# Fitting a minibinder to heat shock protein 15

A lone tryptophan sits among arginines and lysines at this site on bacterial heat shock protein 15, offering a flat aromatic face within a positively charged surface. The design partner was a helical minibinder of 85 residues.

Target sequence: MAEPLTTVRVDKWLWAARMFKTRSAASSACTAGHVKISGESVKASKAVKPGDHVDVLTPGGPRQLEIVALKDRRGPASVAQTLYVDHTPPPPPKEEQIHDAKRERGAGRPTKKQLRELQKLRGW

Starting binder: SRAALAALAAELYKLGESVPFDMAEEDAFYLFLDAVEAGDAREARKNYRRIMRLLRKNGPSKKQREVMRLSREYYDLFLRVLAAQ

Structure prediction before any mutation:
Amino acid sequence: MAEPLTTVRVDKWLWAARMFKTRSAASSACTAGHVKISGESVKASKAVKPGDHVDVLTPGGPRQLEIVALKDRRGPASVAQTLYVDHTPPPPPKEEQIHDAKRERGAGRPTKKQLRELQKLRGW
Amino acid sequence: SRAALAALAAELYKLGESVPFDMAEEDAFYLFLDAVEAGDAREARKNYRRIMRLLRKNGPSKKQREVMRLSREYYDLFLRVLAAQ
């Protein structure tokens, strides 16, 4: 019987938010100092709540997250996205240095937009 | 079909919320679900075999047997979808 959550361990929350593929990886990231709240590394057991800001180094790069909802179990990608607001600054603009490769029509390398479309398909 | 895959995935996520897993079981189960979602046949097979082995080893509860049954259906359907491509 599930009670409404008021806090969640940060490692479980990061895993539910899909910042790490496994709970173990999220826990290890905390041990490695890759998870910070208010500029300080936190333990995997650190309790978090809505309104907290978490800086985390993920395999996909650093993220700056505001917690807006709690979940202690991993769900589909669409649910994970509802748990936070992502405040990560965008990377510097990629200058169009994309002219270096002559791509064949219909056989060129995927653009960032196409890669994001492929990543969305992972959600089902 | 893809709609059937999505329906089974939803059932498995819901069931997973109520099943007690140890950490190894939890990791394997959700890596399996992630892999099917991503279309990654190698990871799906690896983690399917892993979660089934772990649950079988410890004499699964009723709910864990239901996880095993639905996971088998999900994996079988995934393979059929891949073969149809």

All structures and effects described here were predicted by computation and judged at the interface, not measured. Each mutant was built on the best design so far and compared with it.

The target's tryptophan, W15, lay in a helix, as did R23 and S24. Its loops supplied R18, K21, T22, K71 and the stretch from R73 to P76. The binder met these with its first two helices.

## The connecting loop and the two contact helices

The first mutant carried D22S, in the loop between those helices, where the binder's D22 had no steady contact with the target. Against the target, D22S made for a better predicted binder, and it was carried forward. The serine made no lasting contact either, so any benefit was presumably indirect, perhaps through the shape of the loop.

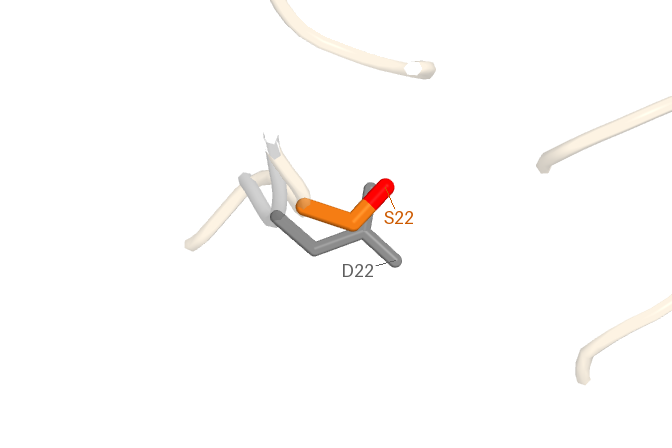
D22S, with no target residue near enough to draw; close-ups show the old side chain in gray, the new one in orange and target residues in blue. Each close-up shows one of several predicted models, with close polar atoms joined by dashes; the description keeps to bonds found in a majority of the models.

Y13F/D34W altered both helices. The binder's Y13 had hydrogen-bonded to the target's R18 and rested against R74, G75 and P76, while D34 formed salt bridges with R18 and R74. With this pair, the complex was expected to be far less stable, and no reliable pose emerged. Losing a hydroxyl and a negative charge plausibly deprived R18 of partners, though neither substitution could be blamed alone.

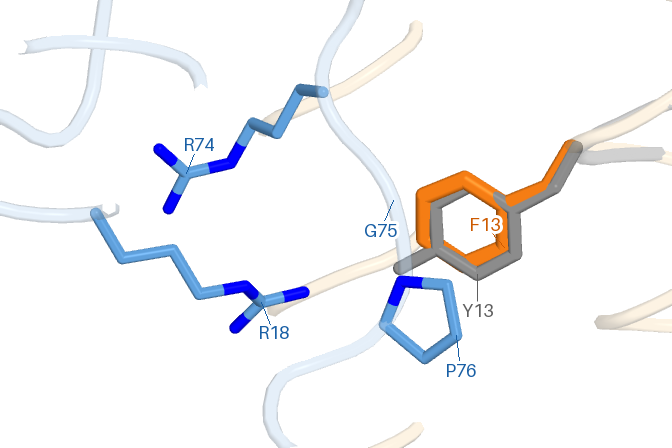
Y13F laid onto the earlier design's pose, beside target R18, R74, G75 and P76.

L31A shortened a leucine on the binder's second helix that had leaned on the target's T22. The variant looked, in prediction, like a worse binder than the best design so far. Alanine kept no steady contact, probably because its methyl group could not reach the threonine.

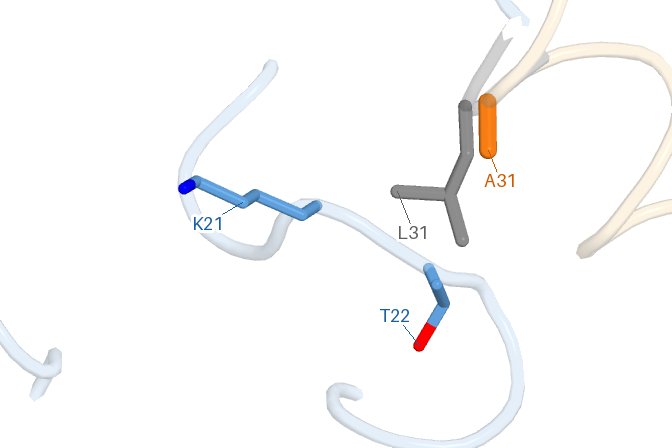
L31A beside target K21 and T22.

E17F/D27W exchanged acids for aromatics. The binder's E17 had paired with the target's K71 and lain along R73. D27 had touched T22 and hydrogen-bonded to S24 and the backbone of R23. Under E17F/D27W, predicted binding was far worse, and the binder could not be placed with confidence. Neither ring offers a carboxylate's ability to accept hydrogen bonds, and tryptophan may also have been too bulky.

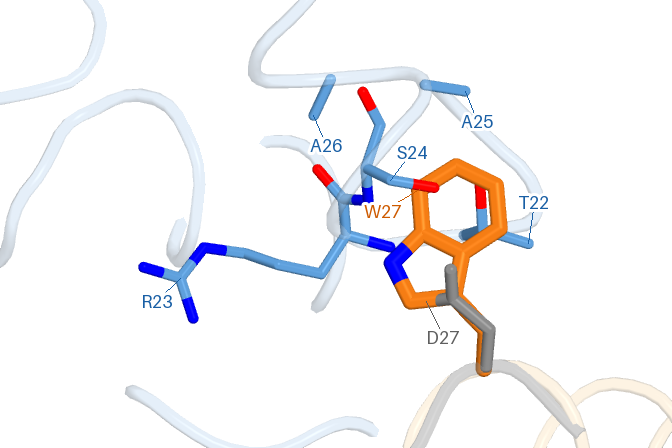
D27W laid onto the earlier design's pose, with target T22, R23, S24, A25 and A26.

Y13E/D27V replaced the binder's tyrosine beside target R74 to P76 and its aspartate beside T22 to S24. Against the target, this made for a far worse predicted binder, with no dependable pose. An added acid might seem to suit a basic site, but glutamate has no ring to lay on the loop, and valine's side chain cannot hydrogen-bond. Either loss could have mattered.

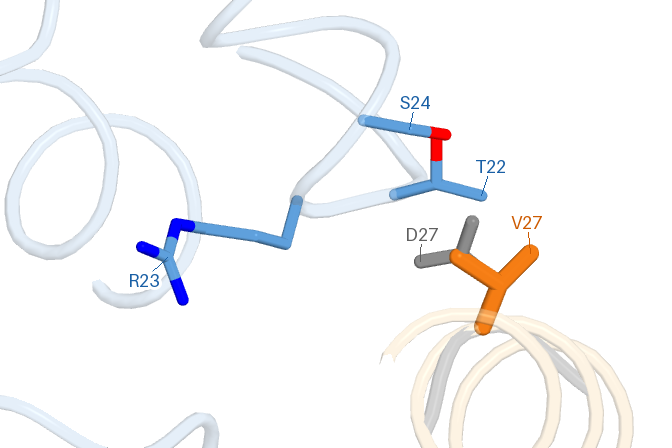
D27V laid onto the earlier design's pose, facing target T22, R23 and S24.

## The first helix

Y13W/E17W replaced the binder's Y13, which met the target's R18 and R74 to P76, and E17, which met K71 and R73. With both tryptophans, the complex was expected to be less stable. W13 still covered R74 to P76, while W17 lay against K71 and R73 and hydrogen-bonded to the backbone of R74. However, the hydrogen bond to R18 and the K71 salt bridge disappeared, as did a salt bridge from the binder's E37 to R18. Aromatic packing apparently did not repay these polar losses.

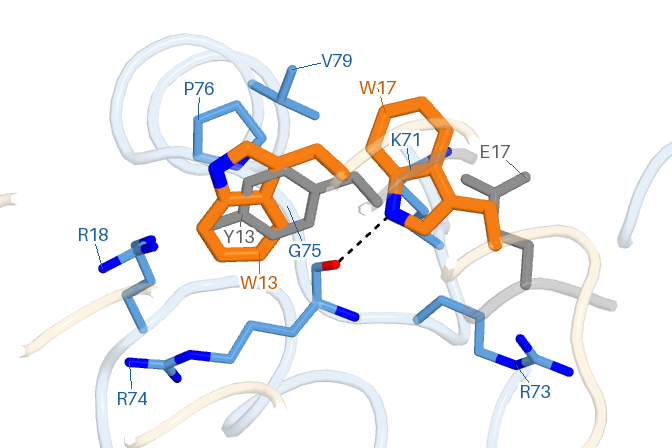
Y13W/E17W among target R18, K71, R73, R74, G75, P76 and V79.

S18L changed the binder's S18, a first-helix residue without steady target contact. The modelled variant looked like a worse binder than the best design so far. Leucine did not engage the target either, so the contacts left this result unexplained.

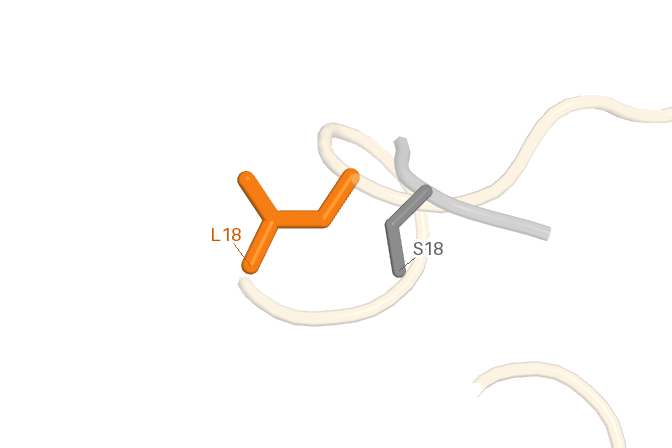
S18L, with no target residue close enough to draw.

## The acids and the aromatic center

M23D/D34W changed the binder's M23, which had nestled against the target's R23 and S24, and D34, the partner of R18 and R74. Under this pair, computed binding was far worse, and no pose could be trusted. The net charge was unchanged, which suggested that an acid's location, or the methionine's packing, mattered more than total charge.

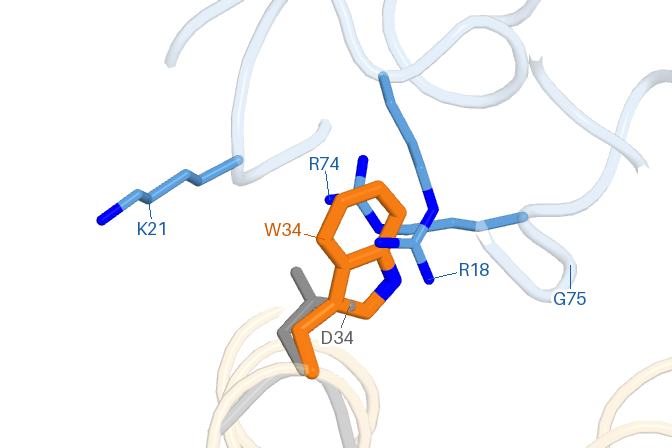
D34W laid onto the earlier design's pose, near target R18, K21, R74 and G75.

E17D/D34F shortened the binder's acid facing target K71 and R73 and removed the one bridging R18 and R74. Against the target, it made for a far worse predicted binder, again without a convincing pose. Every mutant that put a ring at position 34 had fared this way. That suggested a need for the aspartate, although a second substitution always accompanied the change.

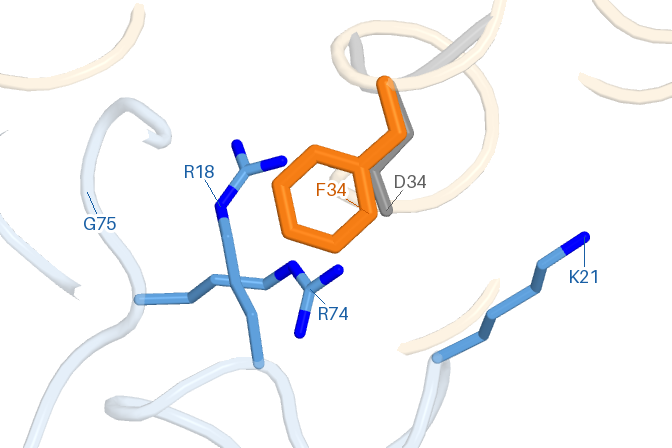
D34F laid onto the earlier design's pose, near target R18, K21, R74 and G75.

Y30W enlarged the binder's tyrosine that sat against the target's W15 and R74. With tryptophan there, the complex was expected to be far less stable, and its arrangement became uncertain. The larger ring may have fitted poorly against those bulky neighbors.

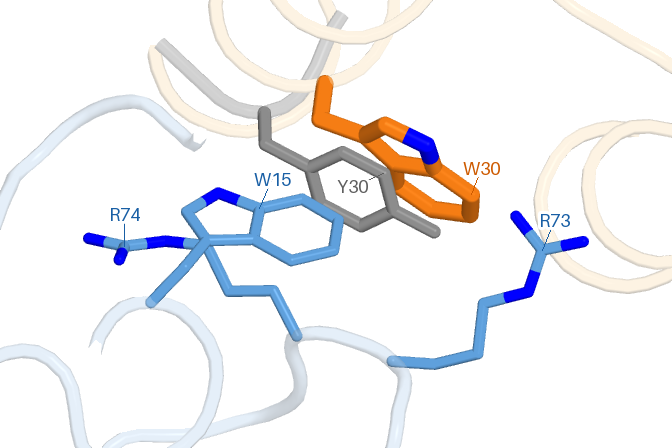
Y30W with target W15, R73 and R74.

## The fourth helix

L70E introduced an acid into the binder's fourth helix, where L70 had no steady contact with the target. In prediction, the variant looked like a far better binder than the best design so far, and it joined D22S. E70 also stayed out of contact, but the binder's E37 gained a hydrogen bond to the backbone of the target's A77. Extra negative charge may have favored the basic target, or the helices may have settled differently. The contacts did not establish the cause.

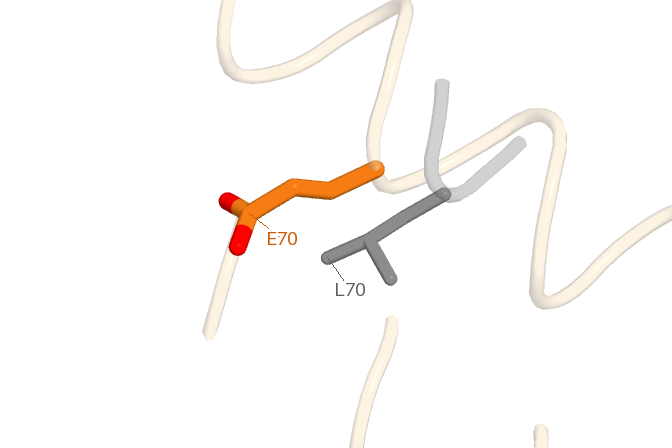
L70E, with no target residue within drawing range.

## Along the target's loops and tryptophan

Y13R replaced only the binder's tyrosine that bonded to the target's R18 and covered R74 to P76. Under Y13R, predicted binding was far worse. The arginine touched G75 and hydrogen-bonded to the backbone of R74, but lost R18 and P76, and the binder's E37 let go of A77. A flexible, positive side chain was probably a poor substitute for a ring among the target's arginines.

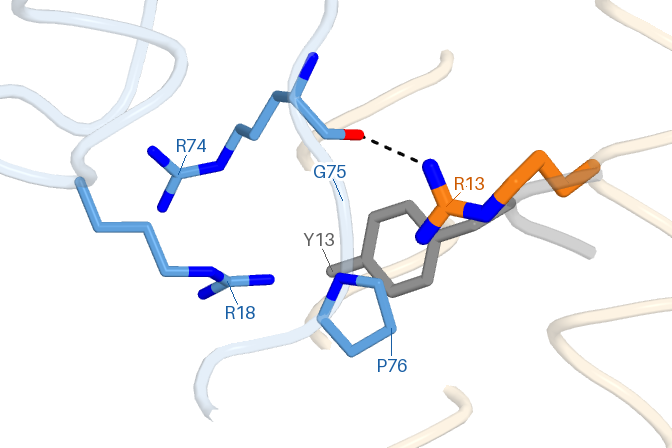
Y13R beside target R18, R74, G75 and P76.

E17G/F29Y removed the binder's side chain that paired with target K71 and added a hydroxyl to F29, which had no steady target contact. Against the target, this made for a worse predicted binder. G17 hydrogen-bonded to R73 through its backbone, Y29 remained uninvolved, and the binder's Y13 gained a bond to the backbone of G75. The K71 salt bridge and the binder's E37 bond to A77 were lost. Those losses, or glycine's tendency to loosen helices, could explain the decline, though F29Y was never tested alone.

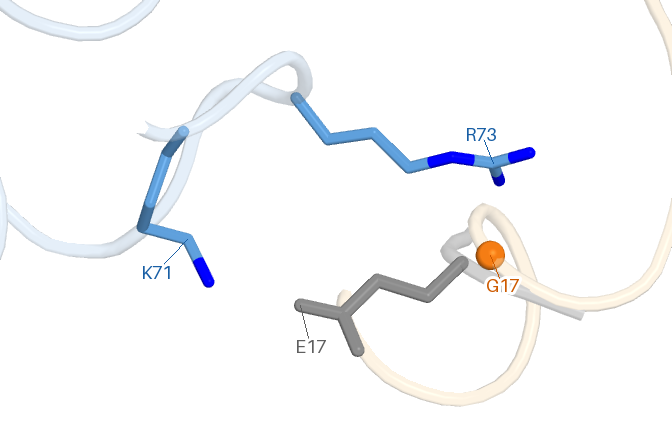
E17G beside target K71 and R73.

L31I swapped the binder's leucine against target T22 for its isomer. With isoleucine, the complex was expected to be far less stable. I31 still touched T22, so the contacts alone did not explain the drop. Together with L31A, this suggested that leucine's shape mattered: alanine is short, whereas isoleucine branches next to the backbone and is less comfortable in a helix.

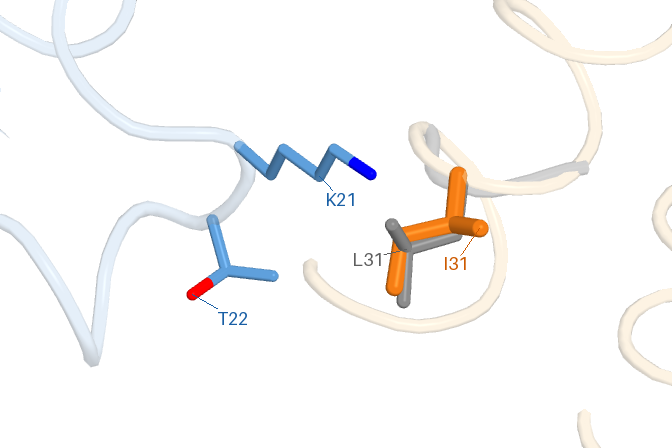
L31I beside target K21 and T22.

Y30W was tried again, now with L70E present, at the binder's tyrosine against target W15 and R74. The modelled variant looked like a far worse binder than the best design so far. This time a pose was obtained, with W30 touching both residues. The binder's V19 gained a backbone hydrogen bond to R73, while its E37 lost the bond to A77. The larger ring may have nudged the partners out of their preferred alignment.

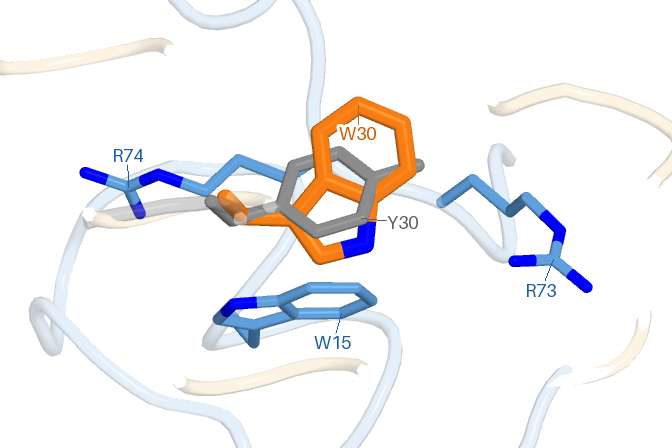
Y30W in the design carrying L70E, with target W15, R73 and R74.

## Around the start of the second helix

P20S/A28L changed a loop proline and a second-helix alanine of the binder, neither in steady contact with the target. Under this pair, predicted binding was better, and both substitutions were kept. The new residues made no lasting target contact, but the binder's D27 now also nestled against S24. A freer loop or altered packing within the binder may have seated D27 more closely; the two contributions could not be separated.

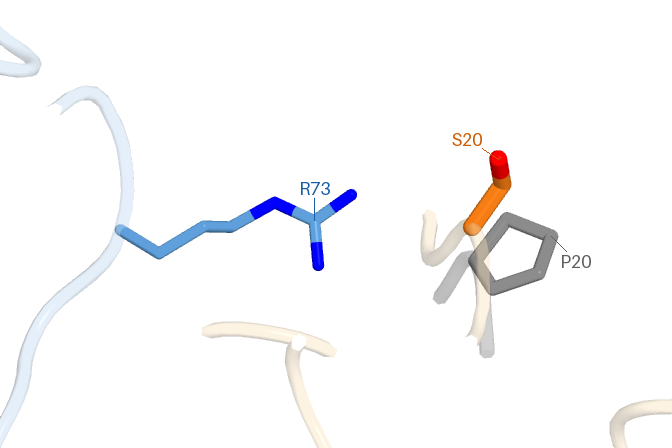
P20S near target R73.

Y13N/D27T put small polar residues at two binder positions. Y13 had met the target's R18 and R74 to P76. D27 had touched T22 and S24, hydrogen-bonding to S24 and to the backbones of R23 and S24. Against the target, the pair made for a far worse predicted binder with no reliable pose. Polarity alone apparently could not replace the ring, the carboxylate, or both.

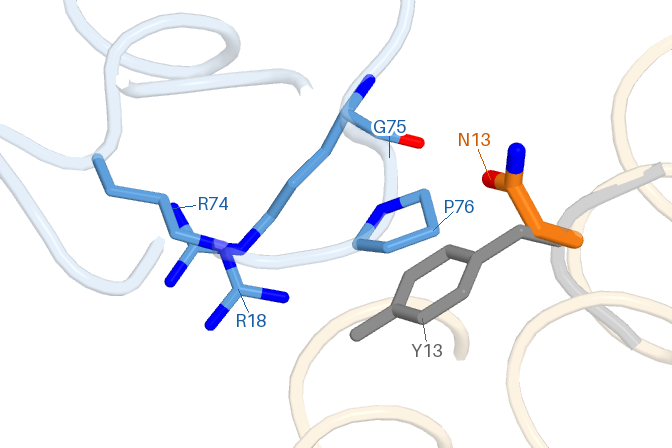
Y13N laid onto the earlier design's pose, beside target R18, R74, G75 and P76.

## The whole interface

The best design overall carried P20S/D22S/A28L/L70E. It had a confidently modelled interface and was predicted to bind far better than the start.

Final binder: SRAALAALAAELYKLGESVSFSMAEEDLFYLFLDAVEAGDAREARKNYRRIMRLLRKNGPSKKQREVMRESREYYDLFLRVLAAQ

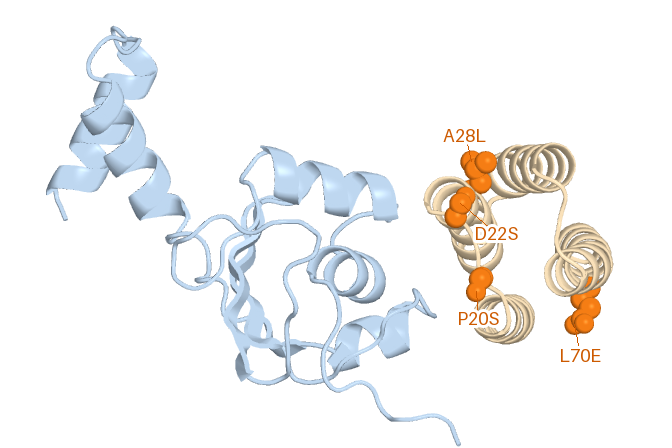
The final complex, with the target in pale blue, the binder in pale orange and side chains that differ from the start as orange spheres.

The predictions favored tyrosine at binder position 13, covering the target's R74 to P76 while bonding to R18, and at position 30, against W15 and R74. They favored leucine at 31 beside T22. The binder's M23 supplied further packing against R23 and S24, and the backbones of G16, E17 and V19 bonded to R73.

Around these, the favored design placed acids opposite particular target groups: E17 at K71, E26 at R23, D27 at the R23 and S24 backbone, D34 at R18 and R74, and E37 at R18 and A77. Evidence for E17, M23, D27 and D34 came only from paired substitutions, and E26 and E37 were never varied.

The predictions argued against trading those acids for rings, putting arginine at 13, enlarging Y30, or shortening or rebranching L31. They favored keeping the contact side chains and adjusting their surroundings: every retained substitution lay at a position without steady target contact, although S18L showed that such positions were not automatically safe.